# Side-chain recognition of an ArsR/SmtB family transcription factor

The target was an ArsR/SmtB family transcription factor from Oscillospiraceae.

Target sequence: MEVCRECVEQRSALAAEFEPLGALFAALGEGNRQRVLLALLTCRQVGLRTEELAERTHLSRPAVSRHLRLLREVGAVAVYRQGTRNYYYPNAEADCWRRLRTLAGHICDVVDSAAEEGYPHFEEEAF

Starting minibinder sequence: DKEKEDFKDQIDFFAILAKAILASLGPSDKLFKKYAKKIDRAAKKVIKAIDKSDLEEMKKILKNFIPGVLLLLILAKEELQ

Folding the sequences together gives this model.
Amino acid sequence: MEVCRECVEQRSALAAEFEPLGALFAALGEGNRQRVLLALLTCRQVGLRTEELAERTHLSRPAVSRHLRLLREVGAVAVYRQGTRNYYYPNAEADCWRRLRTLAGHICDVVDSAAEEGYPHFEEEAF
Amino acid sequence: DKEKEDFKDQIDFFAILAKAILASLGPSDKLFKKYAKKIDRAAKKVIKAIDKSDLEEMKKILKNFIPGVLLLLILAKEELQ
Repeated sequence: MEVCRECVEQRSALAAEFEPLGALFAALGEGNRQRVLLALLTCRQVGLRTEELAERTHLSRPAVSRHLRLLREVGAVAVYRQGTRNYYYPNAEADCWRRLRTLAGHICDVVDSAAEEGYPHFEEEAF
Repeated sequence: DKEKEDFKDQIDFFAILAKAILASLGPSDKLFKKYAKKIDRAAKKVIKAIDKSDLEEMKKILKNFIPGVLLLLILAKEELQ
């Protein structure tokens, strides 16, 4: 039985692309943290303070602060200071977003290629 | 512990990403629900397994989960055709 070389290469590429994104996936996998990020992505202001985020997300201020710290650690969120106030905003220039887009595109490519060529054995890898 | 929760969150987000890709294929509501449920079930099963795993086993579990979800997306696309 012959394993498709392209399918092996595609899986290896996906695994290699996924590994450096693990921290980003962990940061984005928790529902309340997703709500914080979504509030930042959909606001019309340049950024939001912790108090404003707590109000919009219906989370406590300490919870919002923790989520923001985790999102900053992966580069998804940035902060600037104006006066005595900190404003949090999505980091549009973060490499993590570009890498996520590339991974999603490669997943779509695998799906499209398999639909045209037939998918080879997938069940060889066991848990 | 924190490493296990991080892995579970990774599984959860990948499942979300996979369902977004599933939606982009243009399935009927019935087809979408069918495969979205399969993706969610796979994620829950893997998350449950993580509680009994050390770090190296968790990495292996995640590495195997991705091809499994890819298969579900491929089957959904083939059913559309």

Every structure and outcome described here was computed, and none was confirmed by experiment.

## The binder's first helix

For the paired substitutions D9G and F13M, binding was expected to fall below that of the starting design. Binder D9 had rested against target A26, G29 and E30 and formed a salt bridge with R33, while binder F13 had nestled among target F25, L28 and L100. The mutant could not be placed reliably, and this pair alone could not show which substitution was responsible. The starting sequence remained the working design.

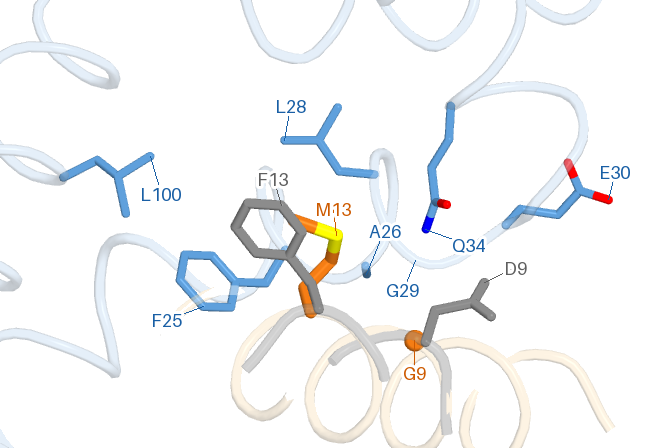
D9G and F13M near target F25, A26, L28, G29, E30 and L100, with old side chains gray, new ones orange and target residues blue. Throughout, dashed lines are the polar contacts of just the one model drawn; the text goes by what most predictions agree on, which may be fewer bonds.

With D9G alone, predicted binding also moved downward, and the bound arrangement was uncertain. Glycine leaves no side chain to cover target A26, G29 and E30, and it tends to loosen helices, so either effect may have contributed.

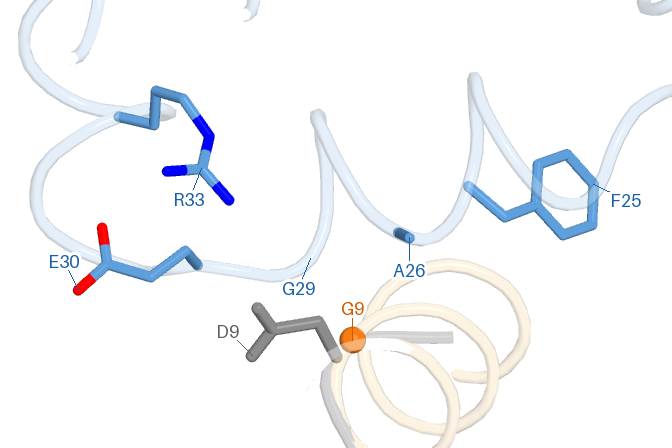
D9G beside target A26, G29, E30 and R33.

The D12W mutant was predicted to associate less readily than the working design. Binder D12 had only grazed target G29, and no dependable complex emerged with tryptophan. A bulky ring may fit this edge poorly, but so slight a contact did not explain the loss.

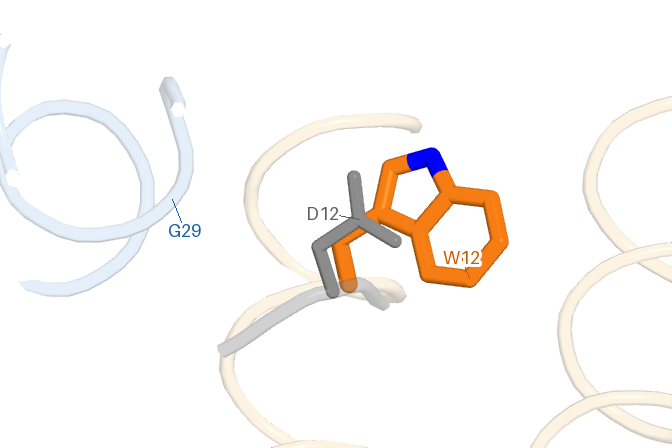
D12W beside target G29.

Putting Q10M into the binder lowered its computed affinity. Q10 had lain against target G22, F25 and A26, whereas the methionine's contacts could not be established. The side chains are similar in length, which suggested that the polar amide mattered, although no hydrogen bond to the target was identified.

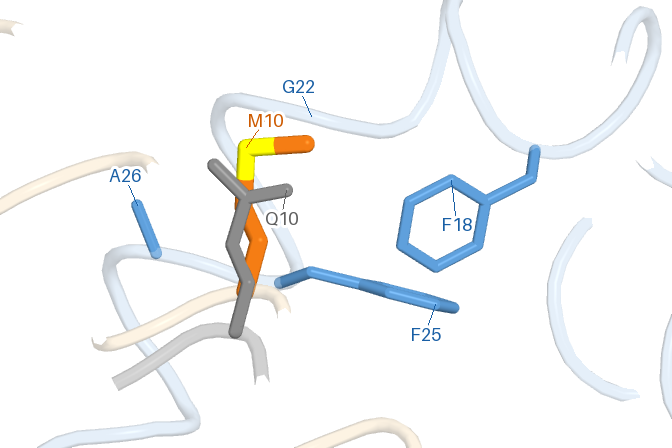
Q10M with target F18, G22, F25 and A26.

The F13M mutant, built from the unchanged working design, was the weaker binder in prediction. Its position on the target was unresolved. Methionine is hydrophobic, but its flexible chain probably could not replace a broad, rigid ring against target F25, L28 and L100. Each half of the opening pair was therefore unfavorable by itself.

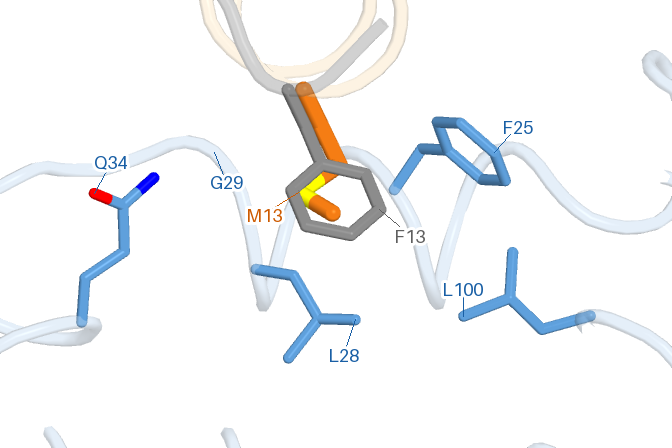
F13M among target F25, L28 and L100.

## Along the binder's third helix

When L70D was introduced, modelled binding weakened. Binder L70 had touched target L14 and I107, and the mutant had no reliable placement. Burying a carboxylate between these hydrophobic side chains would probably cost it favorable interactions with water.

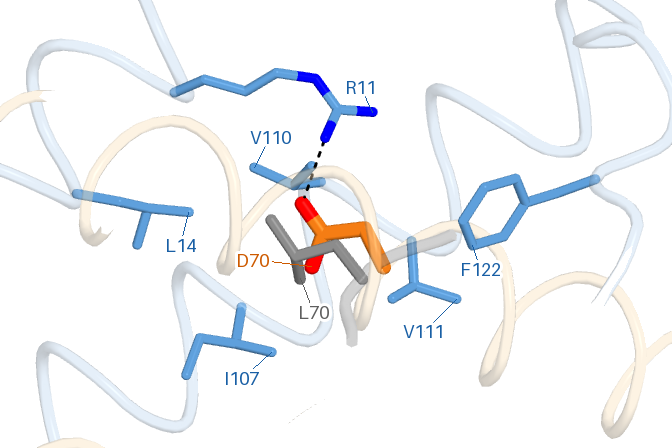
L70D near target R11, L14, I107 and V111.

For F65M, binding was expected to hold. Binder F65 had brushed target F127, while methionine made no consistent contact, and binder F14 lost its contact with target I107. Neither interaction appeared decisive, and the substitution was not kept.

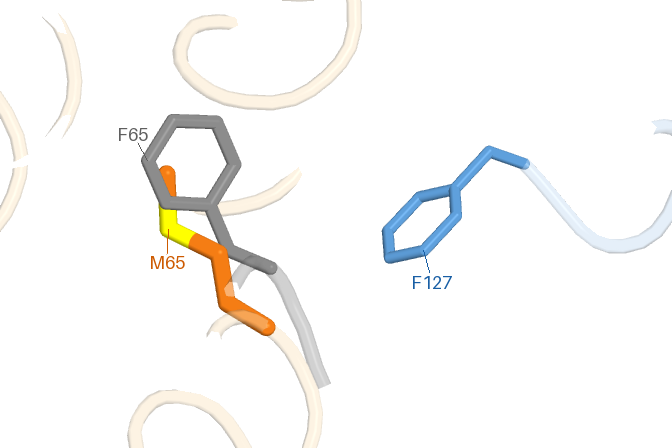
F65M beside target F127.

With L73H, the predicted direction of binding was downward. Binder L73 had leaned on target V111, but the histidine mutant could not be positioned with confidence. A flat, polar ring presumably matched the valine less well than leucine did.

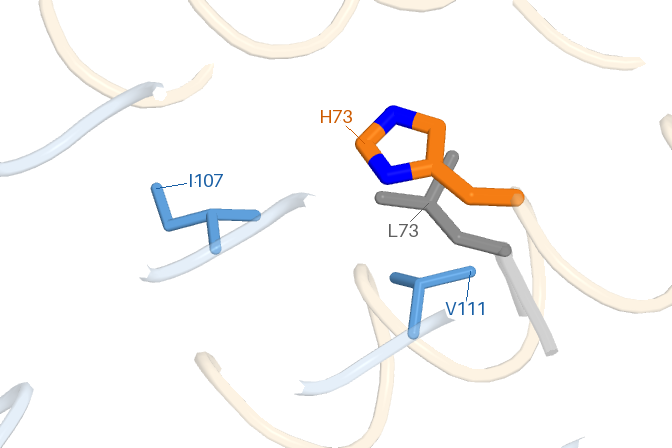
L73H near target I107 and V111.

The N64W mutant was modelled as associating less readily than the working design. Binder N64 had skimmed E125, A126 and F127 at the target's C terminus, and the mutant gave no trustworthy complex. These marginal contacts left the cause unclear.

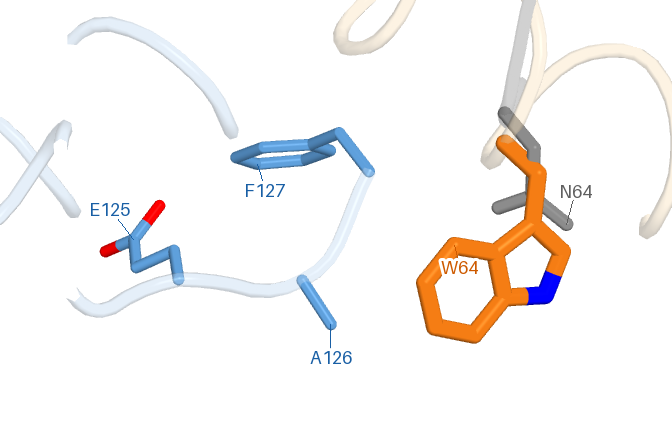
N64W alongside target E125, A126 and F127.

Placing E78I in the binder raised its predicted affinity. E78 had scarcely reached target A114, whereas isoleucine settled against target A115, and binder L75 gained a contact with target F122. A hydrocarbon side chain plausibly suited this alanine-lined surface better than a charged one. The mutant became the working design.

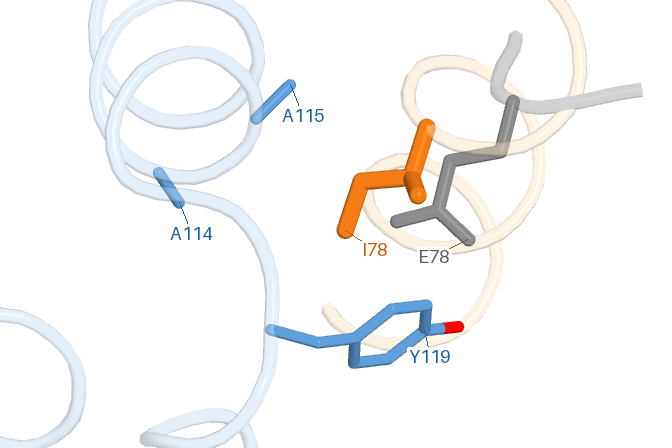
E78I near target A114, A115 and Y119.

Built on that background, the P67I mutant was predicted to be the stronger binder. P67 had contacted target A15, and isoleucine kept that contact while also reaching target R11. The wider contact may have helped, as may the removal of a proline, which interrupts a helix's backbone hydrogen bonds. P67I was carried forward with E78I.

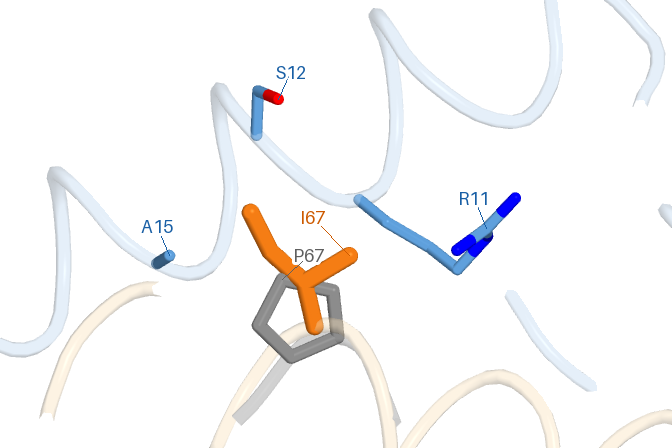
P67I with target R11, S12 and A15.

## The surfaces around target V111 and F25

When L73A was introduced into this working design, computed binding weakened sharply. No convincing bound arrangement remained. Alanine's methyl group was probably too short to cover target V111 as leucine had.

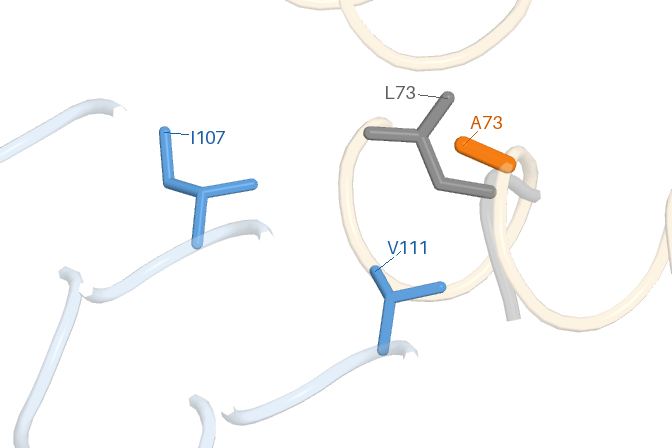
L73A, laid onto the earlier design's pose, near target I107 and V111.

For L73V, binding was likewise expected to fall steeply, and the mutant's placement was uncertain. Valine preserves hydrophobicity but is shorter than leucine and less favorable in a helix. Nonpolar character alone thus seemed insufficient opposite target V111.

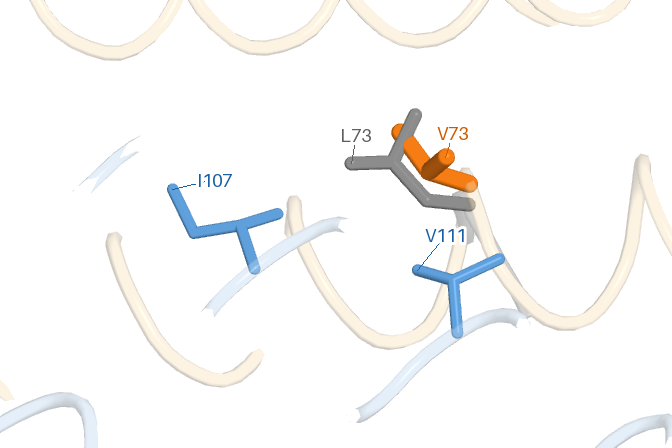
L73V, superimposed on the earlier design's pose, near target I107 and V111.

With F13S, back in the binder's first helix, predicted binding dropped a long way. The mutant could not be seated reliably. A small hydroxyl-bearing side chain would leave target F25, L28 and L100 largely uncovered, consistent with the need for a ring inferred from F13M.

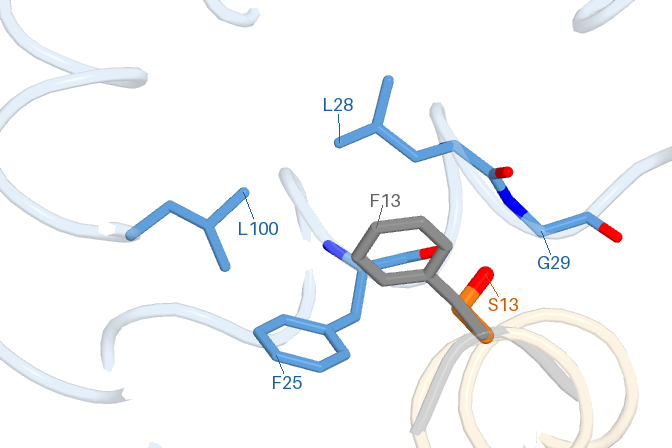
F13S, laid onto the earlier design's pose, with target F25, L28 and L100.

The mutant combining L73K and K77G was predicted to associate far less readily than the working design. Both original residues had touched target V111, and binder K77 had also contacted target A115 and formed a salt bridge with D112. The new contacts were indeterminate. Placing a charge by the valine, removing the salt bridge and putting glycine in a helix could each have hurt, but their effects were not separated.

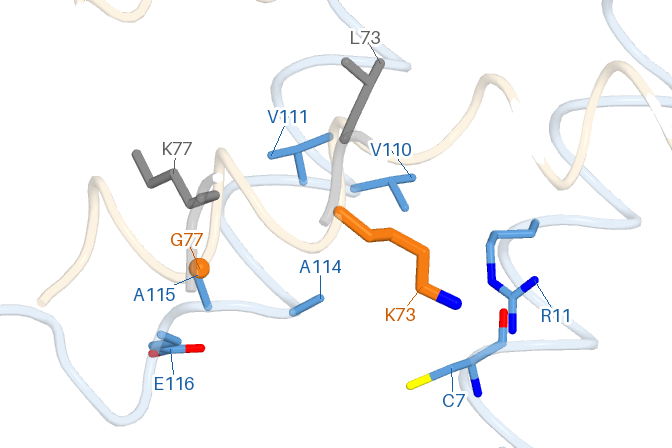
L73K and K77G, overlaid on the earlier design's pose, near target R11, V111, A114 and A115.

## Between target R11 and V111

Putting L71D into the binder's third helix increased its computed affinity. In the working design, L71 had rested against target R11. Aspartate formed a salt bridge with that arginine, contacted target F122 and made a hydrogen bond to the backbone of target E123. Binder L75 and I78 also gained contacts with target P120.

Aspartate here found a complementary charge, which probably explained the contrast with neighboring position 70, where the leucine had faced hydrophobic side chains. L71D joined E78I and P67I in the working design.

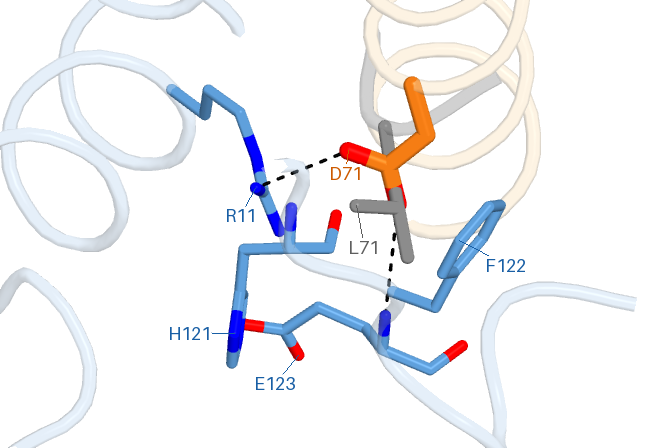
L71D with target R11, H121, F122 and E123.

The L73V mutant was then rebuilt from this working design and was again the weaker binder in prediction, though less severely. This time valine could be placed, and it touched target V111 as leucine had. Binder L17 gained packing against target I107, and binder K77 against target D112. The interactions around D71 may have helped hold the complex together, but the added contacts did not make up for the leucine, which was retained.

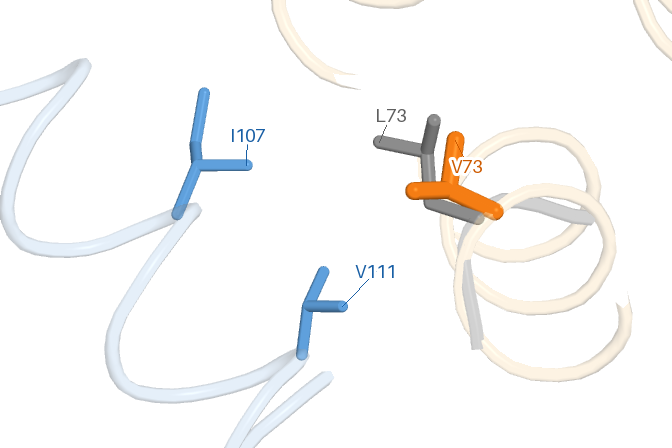
L73V beside target I107 and V111.

## The edges near target G29 and R11

When D9N and D12S were introduced together into the first helix, modelled binding improved. Binder N9 kept the contacts with target A26, G29 and E30 but lacked the salt bridge to R33, while binder S12, like the aspartate before it, only grazed target G29.

The salt bridge was thus dispensable in this setting, suggesting that D9G had suffered from lost packing or helix stability. Removing negative charge near target E30 may have helped, although neither substitution could be credited alone. Both were carried forward.

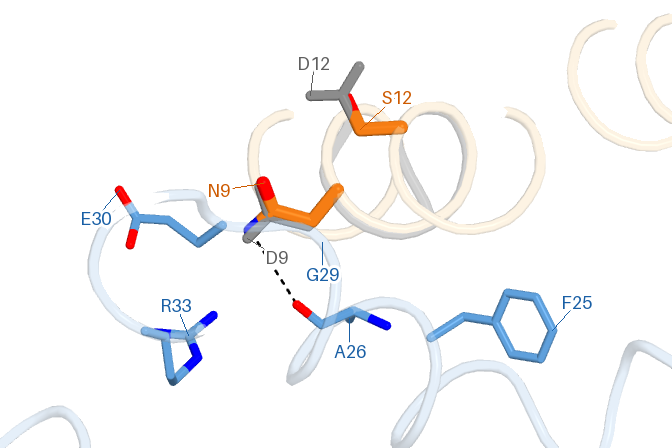
D9N and D12S near target A26, G29, E30 and R33.

For I67D, in the third helix, binding was expected to stay about the same. By this stage binder I67 made only a glancing contact with target R11, and aspartate replaced it with a hydrogen bond involving the backbone. Elsewhere, binder Q10 and I66 lost contacts with target F18 and A15, respectively, and binder K45 lost its hydrogen bond to the backbone of target F127. Gains and losses may have cancelled, and the tolerance of such different residues hinted that leaving proline behind mattered more than hydrophobicity. The working design kept I67.

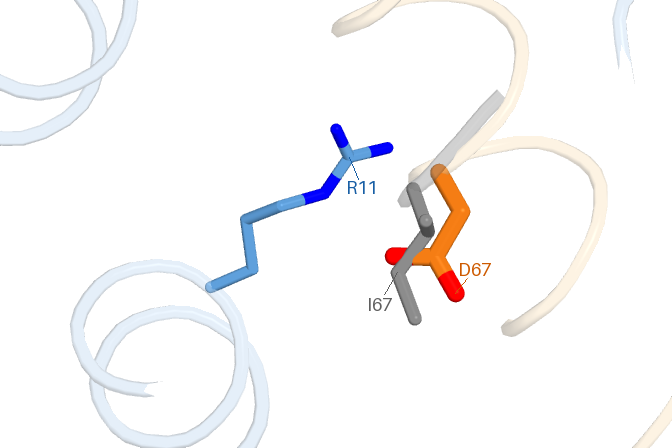
I67D beside target R11.

## The assembled interface

The best design carried D9N, D12S, P67I, L71D and E78I. It was predicted to bind far better than the starting design, and its interface was modelled with confidence.

Final sequence: DKEKEDFKNQISFFAILAKAILASLGPSDKLFKKYAKKIDRAAKKVIKAIDKSDLEEMKKILKNFIIGVLDLLILAKIELQ

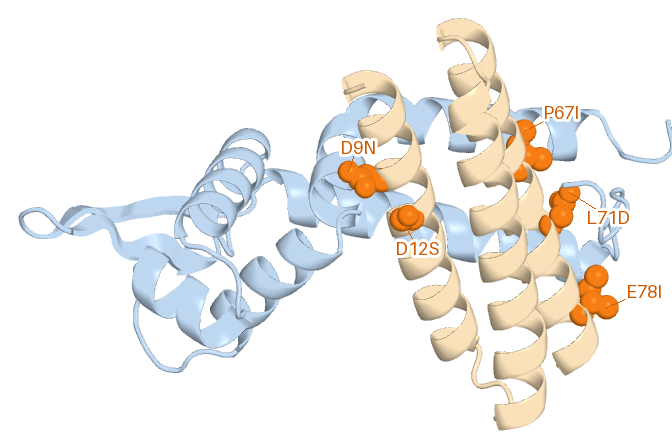
The final complex, with the target pale blue, the binder pale orange and the side chains that differ from the start as orange spheres.

The predictions favored a closely fitted hydrophobic center: an aromatic ring at binder position 13 against target F25, L28 and L100, leucine at 70 against target L14 and I107, and leucine at 73 against target V111. Around it, they preferred glutamine at 10, aspartate at 71 to pair with target R11, and isoleucine at 78 against target A115 and P120. Position 67 did better with isoleucine than proline and accepted aspartate about equally, while neutral polar residues at 9 and 12 were favored as a pair. Binder K77 complemented target D112, though its contribution was never isolated.

The predictions argued against shortening L73 or making it polar, giving up the ring at 13, and placing aspartate at 70, glycine at 9, methionine at 10 or tryptophan at the peripheral positions 12 and 64.